The target is the bacterial UPF0234 protein ENN55_05460.

Target sequence: MAKDASFDIVSKVDMQEVVNAVDQALREISTRYDLKDSNTEINLDKEKRMIKITSADDYKVRASNDVLKNKMVKRGIPLKALNEKEPYESGLNKTVMEIAIQDGIPQEKAKEIVKAVKEAKLKKVQASIQGDVVRISGPKRDDLQEAISLLKEKDFGIDMQFDNYR

Starting binder sequence: NREEKRELRRDLKRQYRDIVEYIEEEFSKDEGKKYKKALKKLRKALLRRVDRTDDPEELDFIDYILSRFLIYLEELRQRR

Predicted complex (target, then binder):
């Protein structure tokens, strides 16, 4: 009953850092020449992991989103974790952009990761879906490092981290 | 007007500093020098345009351009 080594593939965004980035963005928007009179609002719903930017028109919304992304980049929040939806007009002559923040590994991407590990035919390396993470296990740490190298080379279109080493 | 252009120059100075800091934190010294050189040229061109234009739409666009430069750099960093 030898105990295998393992790690998890996770996709985490620190929501307190998102709060901080939104606060910083709103401060800059309030003073920026191109945005200060736009009446821009940025609302973060931490439970739904959604950001809603509301501003005067399409330009103001996109510019405000770029200010927000600047603050996110500086705070280490991965832009790959953001799903930006096309702006739309609301019934109050406002433009709205909704941005979803990824929470964990999506099920379809988890299946792609498991398939990629399986197809690599690494000796005794197993991949399993564990809720919103993917666990990779095997008898030797060298085999796990090989799996990490493989996964870093492939682009699954999501932000992911390797965590929970055992 | 003169006050609006002063505000815009202040915005550009703040953004320039932020992007320099990002470059120094995220890129090697050699790559960082390349991107700082490009940024310096861009800022100089934008400041010159601020002096020469009275078009309010162009002034808005000038304030926007540096935000795009940082996002462009982050996209390049992620492709490496």
């Amino acid at each position: 009953m030898a105990k295998d080594a393992s790690f998890d593939i996770v996709s985490k965004v620190d929501m307190q850092e998102v709060v901080n980035a939104v606060d910083q963005a709103l401060r800059e928007i309030s003073t920026r020449y191109d945005l200060k009179d736009s009446n821009t609002e940025i609302n973060l719903d931490k439970e739904k992991r959604m950001i809603k930017i509301t501003s005067a028109d399409d330009y103001k919304v996109r510019a405000s989103n770029d200010v927000l992304k600047n603050k996110m980049v500086k705070r280490g929040i991965p832009l790959k974790a953001l799903n930006e939806k096309e702006p739309y007009e609301s019934g109050l002559n406002k433009t709205v952009m909704e941005i979803a923040i990824q929470d964990g590994i999506p099920q379809e991407k988890a299946k792609e990761i498991v398939k990629a590990v399986k197809e690599a035919k690494l000796k005794k390396v197993q991949a399993s879906i564990q809720g919103d993470v993917v666990r990779i296990s095997g008898p030797k740490r060298d085999d796990l490092q090989e799996a990490i190298s493989l996964l870093k080379e492939k682009d699954f279109g999501i932000d992911m981290q390797f965590d929970n080493y055992r | 007007n003169r006050e609006e252009k002063r505000e815009l120059r202040r915005d550009l100075k703040r953004q320039y500093r932020d992007i320099v800091e990002y470059i120094e934190e995220e890129f090697s010294k050699d790559e960082g020098k390349k991107y700082k050189k490009a940024l310096k040229k861009l800022r100089k061109a934008l400041l010159r345009r601020v002096d020469r234009t009275d078009d309010p739409e162009e002034l808005d666009f000038i304030d926007y351009i540096l935000s795009r430069f940082l996002i462009y750099l982050e996209e390049l960093r992620q492709r490496r």

All structures and binding outcomes described here are computed predictions, not measurements.

## Candidate 1: D60->Y

Binder D60, on helix 3, lies against target D34 and Y59 and forms a salt bridge with target K60. For D60->Y, predicted binding is lower than for the starting design, which remains the current lead.

The tyrosine contacts target Y33 and D34, and the binder shifts, losing helix 1 contacts made by E7 and D11. Removing the charge pair and adding a bulky ring probably unsettles the wider interface.

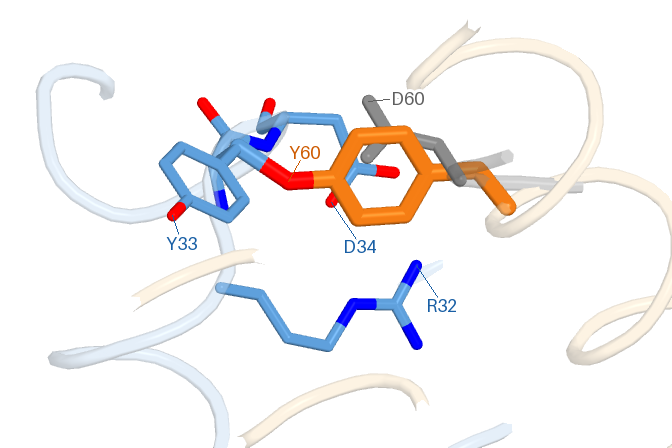
D60->Y, with the old side chain in gray overlaid on the new pose, the new one in orange, and target R32, Y33 and D34 in blue. Here and below, any dashes link polar atoms that lie close in one sampled model; a bond that most other predictions lack is treated as absent in the text.

## Candidate 2: Y22->L

Binder Y22, on helix 1, rests against target V73. Y22->L is predicted to make the binder much looser than the current lead.

Leucine still reaches V73, although binder S67 loses its backbone hydrogen bond to target N70. The contacts hardly explain so large a drop; the aromatic ring may help support the binder's own helices.

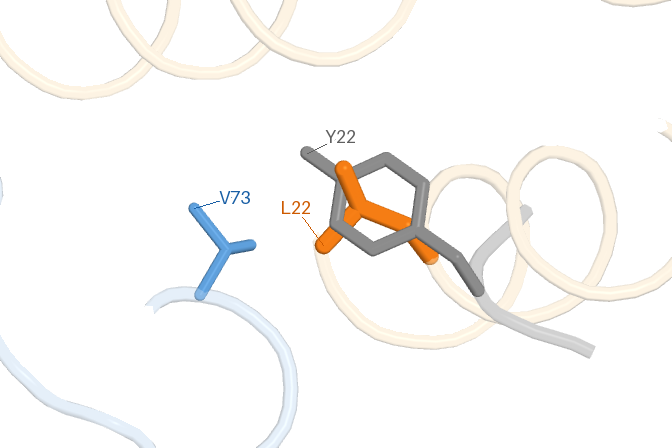
Y22->L beside target V73.

## Candidate 3: E21->H

Binder E21, on helix 1, forms a salt bridge with target K74. The E21->H variant is expected to lose affinity.

Histidine makes no lasting target contact, and binder D63 and S67 each lose a hydrogen bond. New interactions from binder E4 and R14 do not compensate, suggesting that a negative charge near K74 matters.

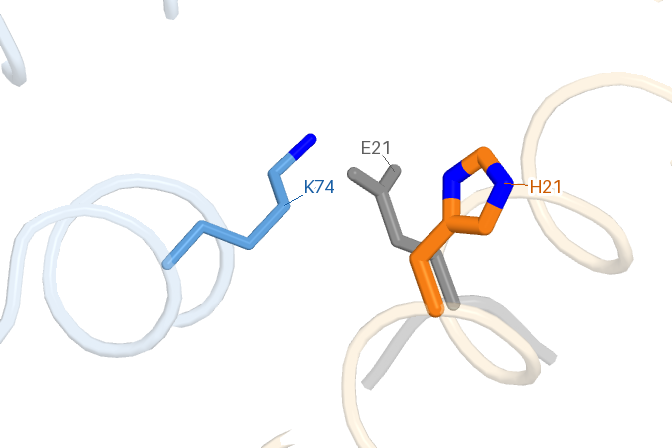
E21->H beside target K74.

## Candidate 4: R14->I and Q78->E

Binder R14, on helix 1, only grazes target E28 and T31, while Q78, near the end of helix 3, has no stable partner. Together, R14->I and Q78->E are computed to be beneficial, and both carry forward in the new lead.

I14 makes no persistent contact, but E78 settles against target L79 and K80 and hydrogen-bonds to their backbone. Binder S67 loses a hydrogen bond to target R32. The added anchor at E78 plausibly explains the gain, though neither substitution is tested alone.

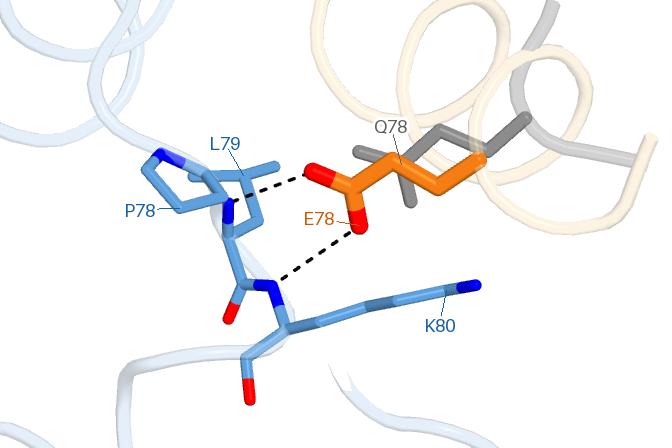
Q78->E beside target P78, L79 and K80.

## Candidate 5: D63->E

Binder D63, on helix 3, forms a salt bridge with target R32 and hydrogen-bonds to the backbone of Y33 and D34 in the same loop. As modelled, D63->E is a loss for binding.

Glutamate keeps the salt bridge but gives up the backbone hydrogen bonds, and binder D11 loses its packing against R32. The charge is unchanged, so the extra methylene probably carries the carboxylate out of position.

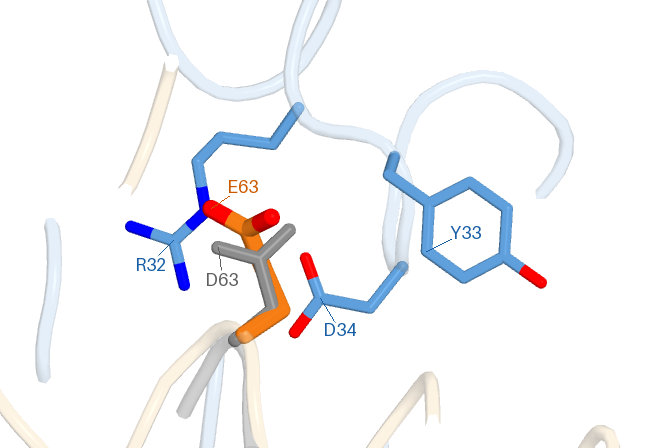
D63->E beside target R32, Y33 and D34.

## Candidate 6: I71->V

Binder I71, on helix 3, sits against target D66 and K69. The I71->V change is predicted to be roughly neutral for binding, and the current lead keeps isoleucine.

Valine preserves both contacts, while binder D11 comes near the like-charged target D34. The smaller branched side chain apparently covers this surface about as well.

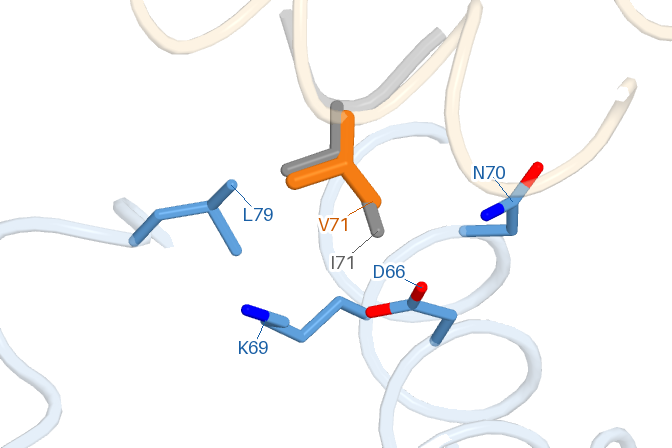
I71->V beside target D66, K69, N70 and L79.

## Candidate 7: E4->V and E78->F

Binder E4, early in helix 1, touches target Y33, and binder E78 holds the backbone of target L79 and K80. With E4->V and E78->F, computed binding is lower than for the current lead.

V4 still touches Y33. F78 lies against K80 but loses the hydrogen bonds, a likely cost despite new contacts from binder S67 and I71. The effects of the two substitutions cannot be separated.

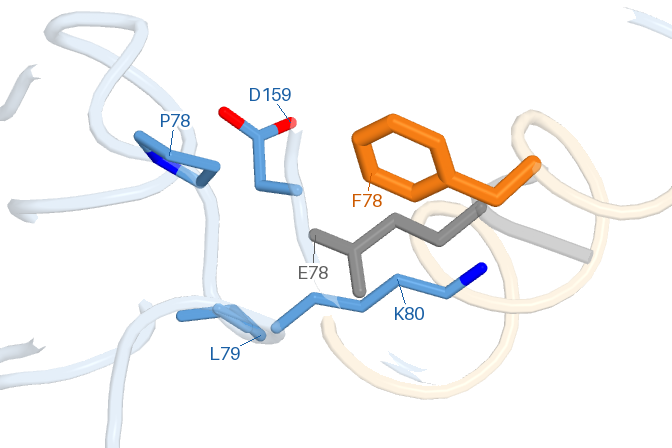
E78->F beside target P78, L79, K80 and D159.

## Candidate 8: Y22->I and S67->N

Binder Y22 contacts target V73, and binder S67, midway along helix 3, makes a backbone hydrogen bond to target N70. Combining Y22->I with S67->N yields a far looser binder in the prediction.

The complex cannot be modelled reliably, so the new contacts are unknown. Losing the ring could be enough, given Y22->L, but the larger asparagine may also crowd the interface.

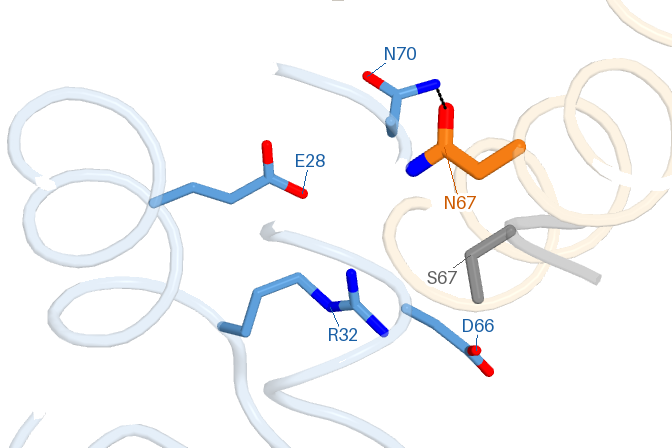
S67->N with target E28, R32, D66 and N70.

## Candidate 9: R68->I

Binder R68, on helix 3, forms a salt bridge with target D66 while lying near the positively charged target K69. The R68->I variant is predicted to lose affinity.

Isoleucine only brushes D66. The salt bridge and arginine's long reach seem to be worth more than any relief from repulsion by K69.

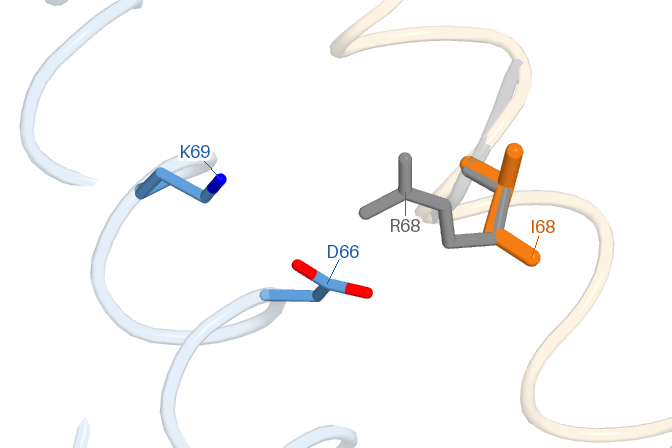
R68->I beside target D66 and K69.

## Candidate 10: Y22->D

Y22->D replaces the binder ring that touches target V73 with a short acidic side chain. The computed verdict is strongly detrimental.

No dependable binding arrangement emerges. Aspartate is a poor partner for valine, but hydrophobic leucine also fares badly, so the position probably needs tyrosine's size or shape.

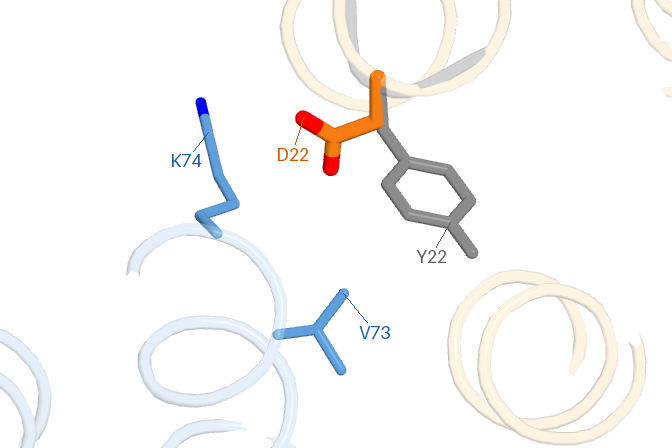
Y22->D overlaid on the earlier design's pose, with target V73 and K74.

## Candidate 11: E4->F

E4->F places an aromatic ring where the binder's glutamate meets target Y33. In the model, this is a loss for binding.

Phenylalanine also meets Y33, so the contacts leave the result unexplained. Valine here was also part of a less favored candidate, which hints that a polar or charged residue suits the start of this helix.

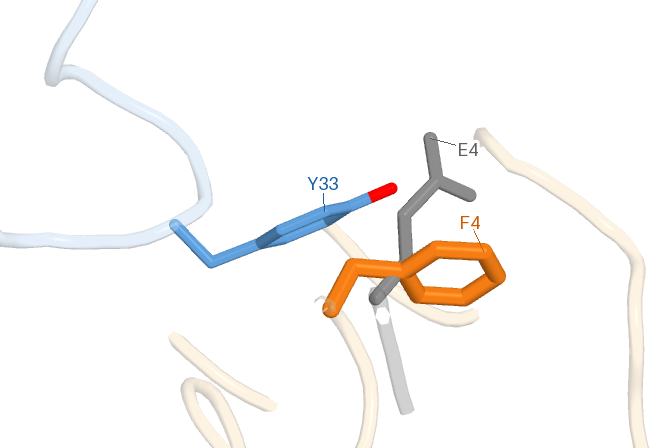
E4->F beside target Y33.

## Candidate 12: S67->G

S67->G removes the side chain of the binder serine whose backbone hydrogen-bonds to target N70. The change is predicted to hurt binding.

Glycine loses that bond and makes only marginal contact with N70. Its flexibility may also destabilize the middle of helix 3.

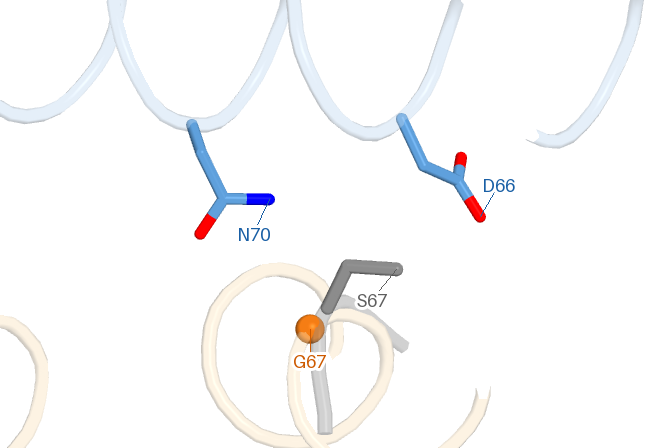
S67->G beside target D66 and N70.

## Candidate 13: L59->M

Binder L59, on helix 3, leans on target Y33. For L59->M, predicted binding is higher, and this candidate becomes the current lead.

Methionine touches the same residue and gains no new partner. Its flexible, sulfur-containing side chain may fit the aromatic ring better, although the contacts alone do not show why it helps.

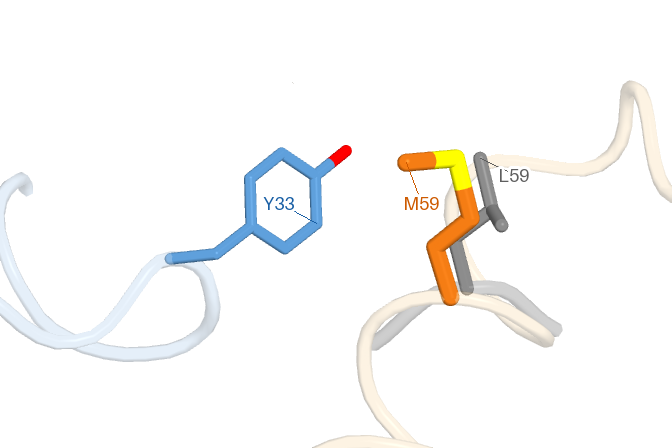
L59->M beside target Y33.

## Candidate 14: Y64->H

Binder Y64, on helix 3, contacts target Y59, A63 and D66 and hydrogen-bonds to D66. Y64->H is expected to make the binder tighter, and it joins the current lead.

Histidine retains the A63 and D66 contacts, including the hydrogen bond. The Y59 contact disappears, as does a salt bridge between binder D18 and target K71. The gain therefore does not follow from added contacts; a smaller polar ring may simply fit more comfortably.

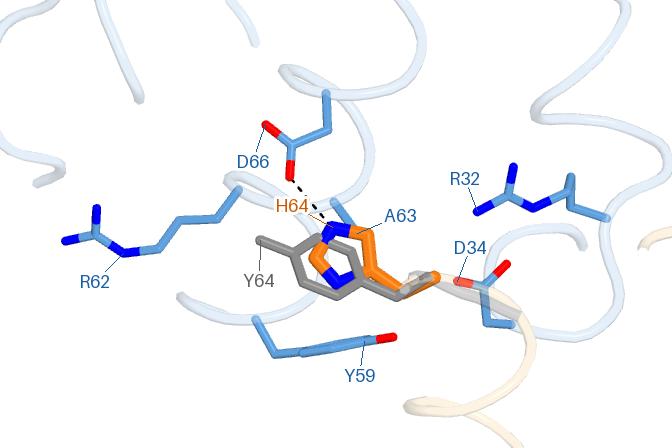
Y64->H among target R32, D34, Y59, R62, A63 and D66.

## Candidate 15: L70->F

Binder L70, on helix 3, rests against target N70 and V73. The L70->F variant is predicted to keep about the affinity of the current lead, so leucine stays.

Phenylalanine also reaches target K74. Binder L8, D18 and H64 gain contacts, while D63 loses its packing against target R32. These changes apparently offset one another or contribute little.

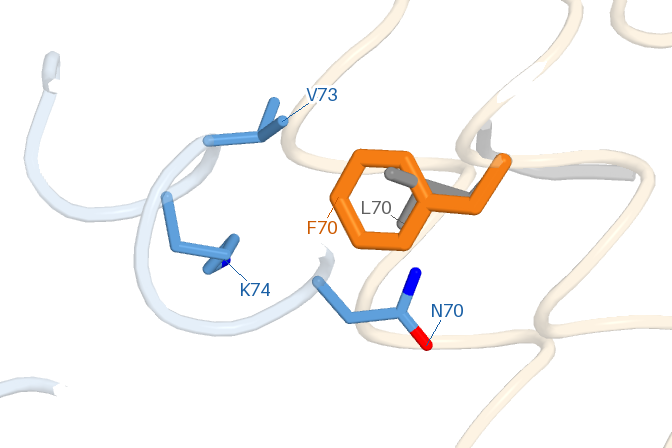
L70->F beside target N70, V73 and K74.

## Final design and target preferences

Candidate 14 is the best design overall. It carries R14->I, L59->M, Y64->H and Q78->E, and is predicted to bind far better than the starting design, with a confidently modelled interface.

Final binder sequence: NREEKRELRRDLKIQYRDIVEYIEEEFSKDEGKKYKKALKKLRKALLRRVDRTDDPEEMDFIDHILSRFLIYLEELRERR

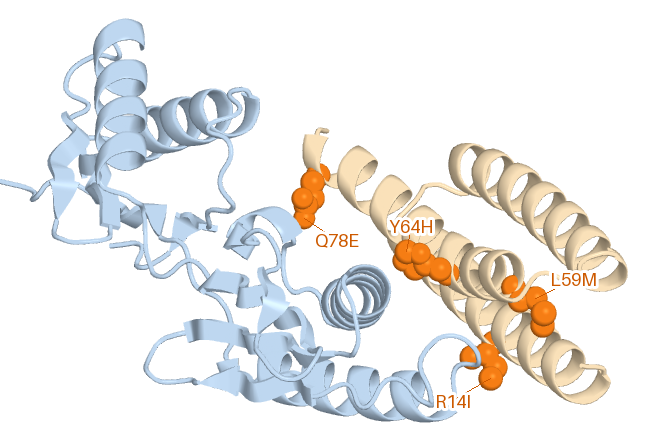
The final complex, with the target in pale blue, the binder in pale orange and the side chains that differ from the start as orange spheres.

The predictions favor a binder that matches the target's charges: binder E21 with target K74, D60 with K60, D63 with R32, and R68 with D66. They also favor carboxylates placed to hydrogen-bond with the backbone of target loops. That means the short aspartate at binder position 63 and probably glutamate at 78, which is only tested alongside other substitutions.

Among the other binder positions, the predictions most strongly favor tyrosine at 22, against target V73. They also prefer methionine at 59 and glutamate at 4 beside target Y33, histidine at 64 beside target D66, and serine at 67 beside target N70. Positions 70 and 71 tolerate the hydrophobic alternatives tried, phenylalanine and valine respectively.

The changes to avoid, on these predictions, are replacing Y22, lengthening D63, putting glycine at 67 or phenylalanine at 4, and trading the tested salt bridges for uncharged side chains.